Biochemist: Which surface of the heat shock protein HslJ does this 83-residue minibinder cover? Here are the sequences.

Target: MRRMGITMKCLTGAALSASLAACGTLSSGDDAASSKQATTVSYQSPYDGTSWELVRWASADGKVRDIPVRVGMNRALTLEFARDDISQAGRVSGFAGCNRYFGSYRYDGLSALSIDELGSTRMACNPEAMVLEADFLHGLASIVSAAPEPVAQPRHLVLVLDDGDVLSFSRRSGNMQETGNKRQIYLDDRKVPCTGVAPQTCYRVRDSKDSPWQLFYGEIAGFDFQPGTSYLLRITEIQVDQPPADAPSVRWVLDGVLEQRSVVE

Starting binder: GKKLKYKKYDIKLKAKDKDGKDVELHMNIVIMFDKKGNVVRITLFAYTIDKDGKMSDLINEKLKTLDELKEKIKEVYEKVKLV

Backbone model:
Amino acid sequence: MRRMGITMKCLTGAALSASLAACGTLSSGDDAASSKQATTVSYQSPYDGTSWELVRWASADGKVRDIPVRVGMNRALTLEFARDDISQAGRVSGFAGCNRYFGSYRYDGLSALSIDELGSTRMACNPEAMVLEADFLHGLASIVSAAPEPVAQPRHLVLVLDDGDVLSFSRRSGNMQETGNKRQIYLDDRKVPCTGVAPQTCYRVRDSKDSPWQLFYGEIAGFDFQPGTSYLLRITEIQVDQPPADAPSVRWVLDGVLEQRSVVE
Amino acid sequence: GKKLKYKKYDIKLKAKDKDGKDVELHMNIVIMFDKKGNVVRITLFAYTIDKDGKMSDLINEKLKTLDELKEKIKEVYEKVKLV
Repeated sequence: MRRMGITMKCLTGAALSASLAACGTLSSGDDAASSKQATTVSYQSPYDGTSWELVRWASADGKVRDIPVRVGMNRALTLEFARDDISQAGRVSGFAGCNRYFGSYRYDGLSALSIDELGSTRMACNPEAMVLEADFLHGLASIVSAAPEPVAQPRHLVLVLDDGDVLSFSRRSGNMQETGNKRQIYLDDRKVPCTGVAPQTCYRVRDSKDSPWQLFYGEIAGFDFQPGTSYLLRITEIQVDQPPADAPSVRWVLDGVLEQRSVVE
Repeated sequence: GKKLKYKKYDIKLKAKDKDGKDVELHMNIVIMFDKKGNVVRITLFAYTIDKDGKMSDLINEKLKTLDELKEKIKEVYEKVKLV
């Protein structure tokens, strides 16, 4: 194995060594854990509140993998970032080709994004979708570089994985353009029969673990409910102008999944 | 997927922007190697962050050689005044 010609004392030879003597922090890794934990500046995350659709998956050798794209009833692979207001934890969630998934992320302003604690629902799909899902989730846990562009209001996100694969995402416009009240909502693990204009099923929702369940007659845009899973969601609540009689006066748009828990039935 | 070997450099430097305001320059560099030790991919991501946490992009590039990396780092340093 050839040793790298760059050391952190002299990253790019004499000129760079002199520049690095201008007093900075320097950290390095080899198959590494994330960067140093001691930051002196509170960084605004470029990820919080962003939602992404996978548009390209290139292998290290440059071959492009076939991936689902959003055409007709096909669903793209997605990556959604949110922050839990209570714990301040960074969360990820999305669709992995067969199941929805969730996990945690960290960003400290010095190093690439890291994702861990990934879990998913356990629906069976065709073998091709299940292989894609496994590869995608494994890849998200193996990020070595993340490049949101532009950093301030990212439109593109490129992830380099530790096997040299490159995941390219495009910003989903839905929650970038939605305004309304931000809320965290608990969902029960199943919908129940309810009567609006006609017989339907309703979500059972509450604002806190101590609150009674209430019925929500609307839909949650961008959310794919799995019976038998309870959730904590971050949503944007949008008032509906001139709702039809007996129709919901609000609609909810999913910003991200903050928790999910499979409930054994 | 086969895991590649890599070296990752996270560089944080105190600097001033073109208006003389204090910023931190951040650079993230990843160099990936094949099993023979040849460089197969280099990424360079650089931005500044001010005291209020406002970020501004400087560069985000995929590079092929260490010489290109050296030149691009010089370009990054020219966009700020290092302290």

Structural biologist: The binder's strands lie against strands and loops in the middle of HslJ's sequence and also meet its N-terminal stretch. Every structure and outcome here is a computed prediction, not a laboratory measurement. Each step edits the reference, meaning the best binder so far, and is compared with it.

Biochemist: What happens with L4M+K70Y?

Structural biologist: Binder L4, in a loop, makes a backbone hydrogen bond with target D162 and rests on D163, while K70, in the helix, has no steady partner. The pair brings a large predicted loss. The variant has no reliable placement on the target, and neither edit can be blamed separately.

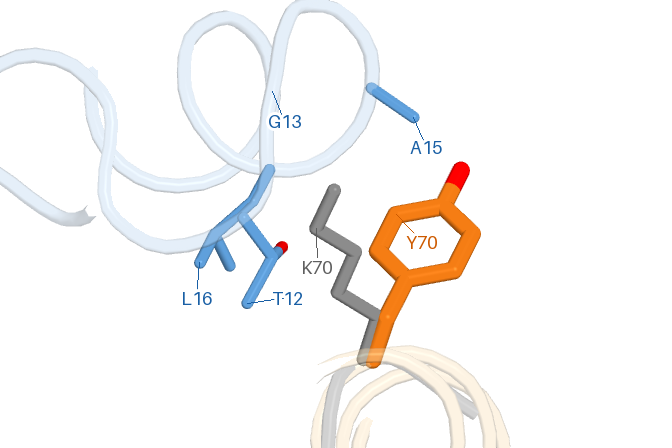
K70Y is overlaid on the reference pose, with the old side chain gray, the new one orange and target T12, G13, A15 and L16 blue. Each close-up shows one of several predicted models, with close polar atoms joined by dashes; the text follows the consensus of the predictions, so the two can differ.

Biochemist: And K8N?

Structural biologist: K8, on the binder's first strand, only grazes the target, around S111 and V144 among others. This is a predicted loss, with the docking left uncertain. Lysine's reach or charge may matter more than those light contacts suggest.

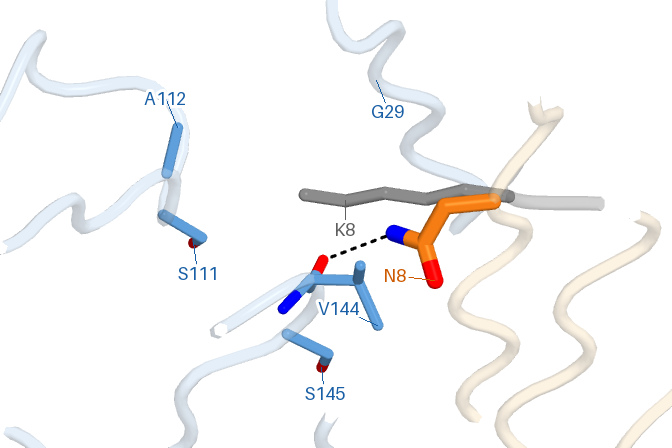
K8N is shown near target G29, S111, A112 and V144.

Biochemist: How about K5E+V30N?

Structural biologist: The binder's loop residue K5 brushes target D31, and V30, on its second strand, brushes target V144 and S145. The predicted loss is large, and no dependable complex emerges. An acid near aspartate or a polar amide near valine could each be unfavorable.

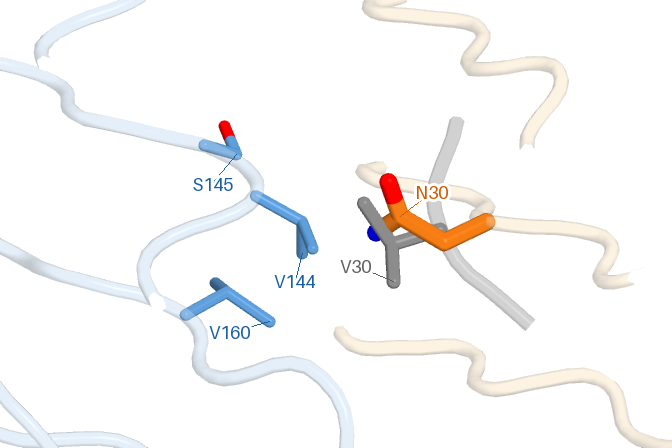
V30N appears with target V144, S145 and V160.

Biochemist: What does Y9M+D10N do?

Structural biologist: Both sit on the first strand. Y9 lies against target M8, L11 and S28, while D10 pairs its backbone with target S27 and touches L110. Changing them gives a large predicted loss. The pose is unresolved, so the missing ring, the missing charge or both might be responsible.

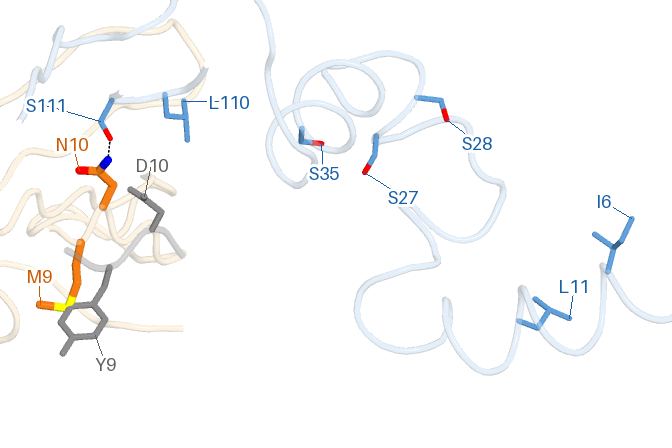
Y9M+D10N is drawn with target L11, S27, S28 and L110.

Biochemist: And K3Y?

Structural biologist: K3, in the binder's opening loop, leans on target D162. Tyrosine produces a large predicted loss, with no trustworthy placement. A positive side chain probably suits this acidic target loop better than a neutral ring.

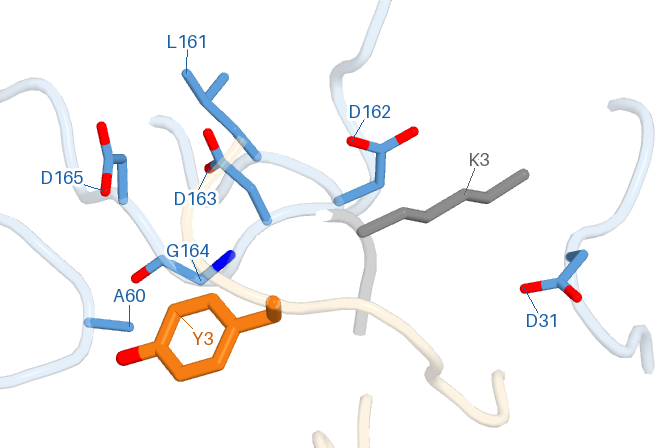
K3Y is laid onto the reference pose beside target D162, D163 and D165.

Biochemist: What about H26F?

Structural biologist: H26, on the second strand, hydrogen-bonds to target Y43 and the G109 backbone, and touches Y43 and L110. The result is a predicted loss, and the new contacts cannot be read reliably. Phenylalanine lacks histidine's hydrogen-bonding groups, which may matter in this reference's arrangement.

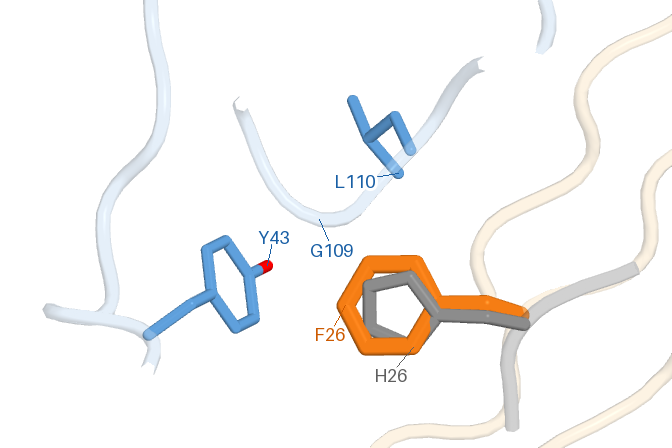
H26F is superimposed on the reference pose near target Y43, G109 and L110.

Biochemist: How does K7W fare?

Structural biologist: K7, on the first strand, contacts target D30. A large predicted loss follows, without a settled pose. Tryptophan may be too bulky, or may forfeit an attraction to the aspartate.

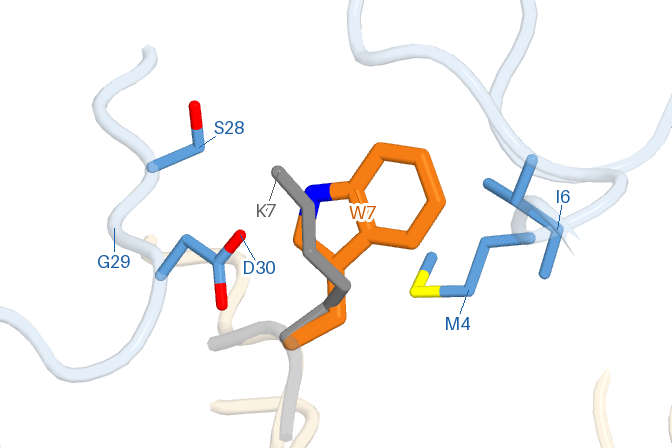
K7W is placed on the reference pose near target S28, G29 and D30.

Biochemist: And K3N+D10S?

Structural biologist: Binder K3 meets target D162, and binder D10 meets target S27 and L110. Together the edits cause a large predicted loss and leave the placement unclear. That fits a need for charge at position 3, as with K3Y, though D10S could contribute.

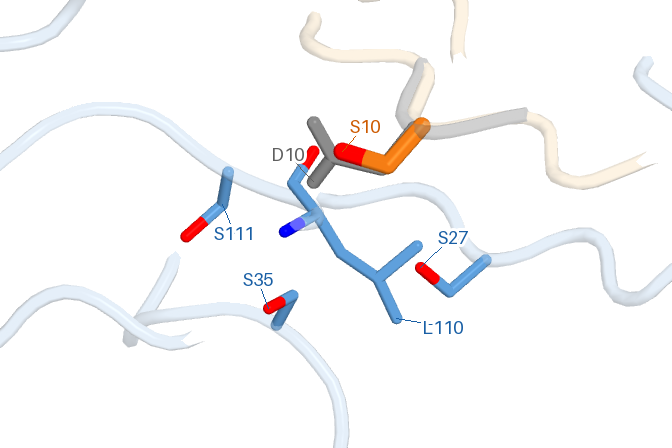
D10S is overlaid on the reference pose with target S27, S35, L110 and S111.

Biochemist: What comes of Y9N+G37I?

Structural biologist: Y9 rests on target M8, L11 and S28, whereas G37, in a binder loop, has no lasting contact. This step is a large predicted loss, with no credible docking. Asparagine gives up nonpolar surface and isoleucine might strain a glycine loop, but the effects cannot be separated.

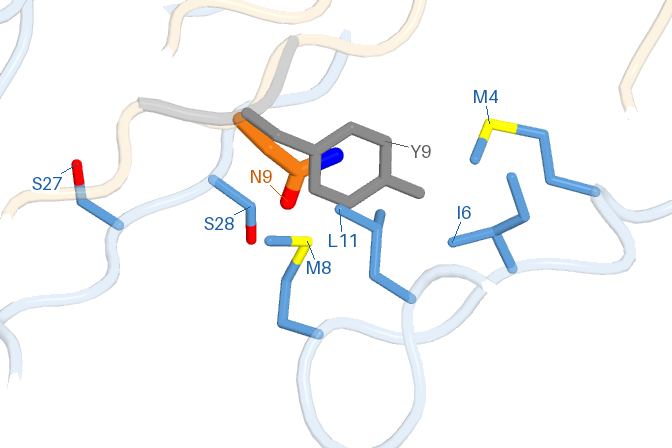
Y9N is laid onto the reference pose near target M8, L11 and S28.

Biochemist: What about K8S?

Structural biologist: It replaces the lysine that skims target S111 and V144, and gives a predicted loss. The pose is again doubtful. Both serine and asparagine are shorter and neutral, suggesting that length or charge counts here. The starting binder is still the reference.

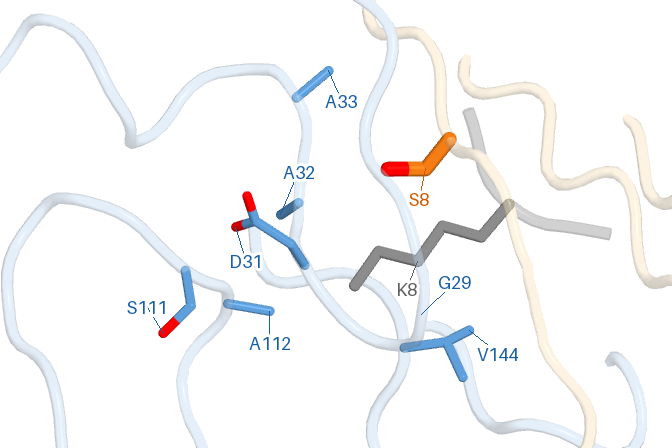
K8S is shown with target D31, S111, A112 and V144.

Biochemist: And V40A?

Structural biologist: V40, on the third strand, has no steady contact with the target. The edit yields a predicted gain and is carried forward into the new reference. Alanine has no steady partner either, although binder Y47 now touches target V151. A smaller side chain might let the binder settle differently, but the contacts at position 40 do not explain the gain.

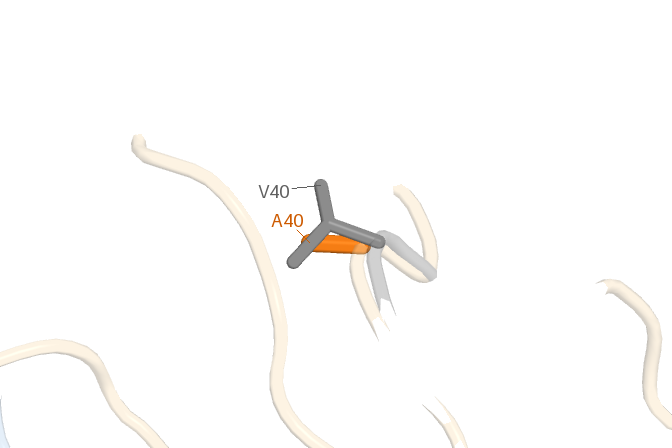
V40A is shown with no target residue close enough to draw.

Biochemist: How does K70R do?

Structural biologist: K70, in the helix, still lacks a steady partner. Arginine brings a predicted loss, so lysine stays. The new side chain grazes target A15 and S19, and binder M55 picks up target Y43; these added contacts leave the loss unexplained.

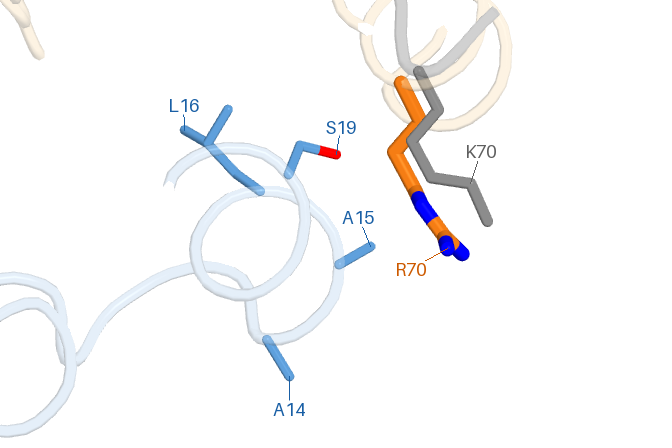
K70R appears near target A14, A15, L16 and S19.

Biochemist: What happens with H26F+R41F?

Structural biologist: In the current reference, H26 rests on target L110 without its earlier hydrogen bonds, and R41, on the third strand, only skims target V160 and V166. The pair gives a large predicted gain, and both edits join the reference. F26 keeps the contact with target L110, while F41 nestles against target A60, V160, G164 and V166. Binder G1 gains a backbone hydrogen bond to target D163, and binder M32 loses touch with target D162.

An aromatic ring plausibly suits that nonpolar patch better than arginine, but R41F never appears alone, so the credit belongs to the pair. H26F may cost less than before because histidine's hydrogen bonds are already absent.

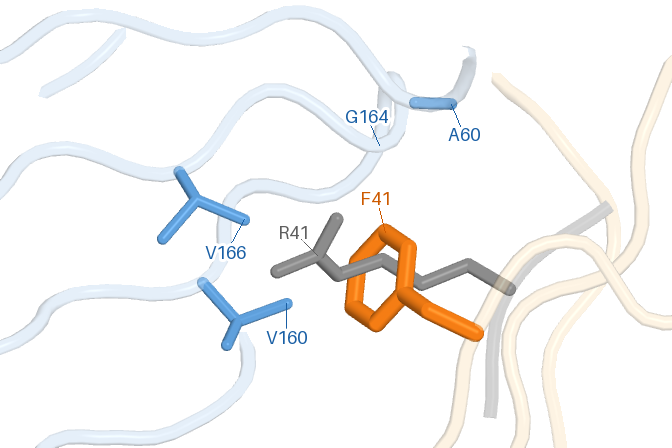
R41F is drawn with target A60, V160, G164 and V166.

Biochemist: And E24L?

Structural biologist: E24, on the second strand, touches target V41 in the starting complex but has no steady partner now. The prediction is essentially unchanged, and the edit is not kept. Leucine finds no partner either, which probably explains the indifference.

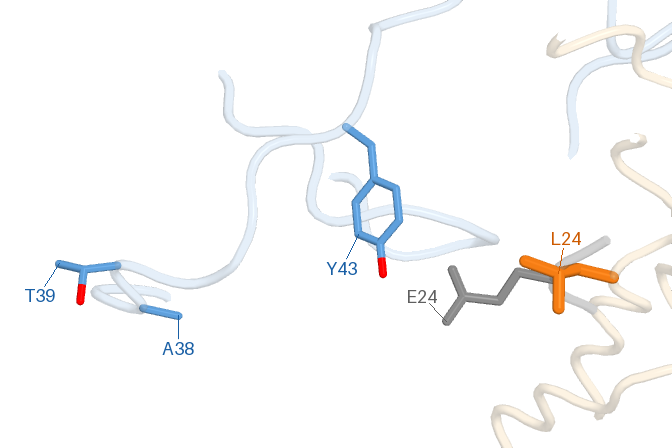
E24L is shown near target A38, T39 and Y43.

Biochemist: Which design is best overall?

Structural biologist: The one carrying H26F+V40A+R41F, a large predicted gain over the start, with a confidently modelled interface.

Final binder: GKKLKYKKYDIKLKAKDKDGKDVELFMNIVIMFDKKGNVAFITLFAYTIDKDGKMSDLINEKLKTLDELKEKIKEVYEKVKLV

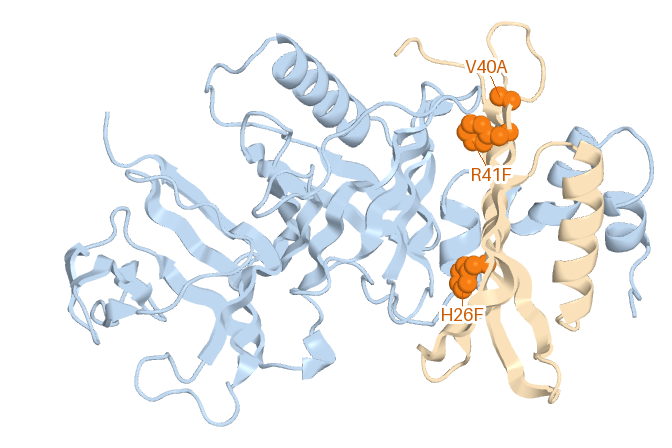
The whole final complex shows the target in pale blue and the binder in pale orange, with the side chains changed by H26F+V40A+R41F as orange spheres.

Biochemist: So what does this target want from a binder?

Structural biologist: The predictions favor nonpolar side chains on its nonpolar patches: binder F41 against target A60, V160 and V166, F26 and Y47 against target L110, and F45, Y47 and M55 around target V151. The binder's helix adds contacts with target L11 and L16, and small alanine is preferred to valine at binder position 40.

They also favor lysines at binder positions 3 and 8. In the final model, K3 forms a salt bridge with target D162, and K8 hydrogen-bonds to target S111 and the V144 backbone. They argue against neutral replacements there, tryptophan at 7 and arginine at 70. Keeping binder L4, Y9, D10 and V30 looks prudent too, although that evidence comes only from paired edits.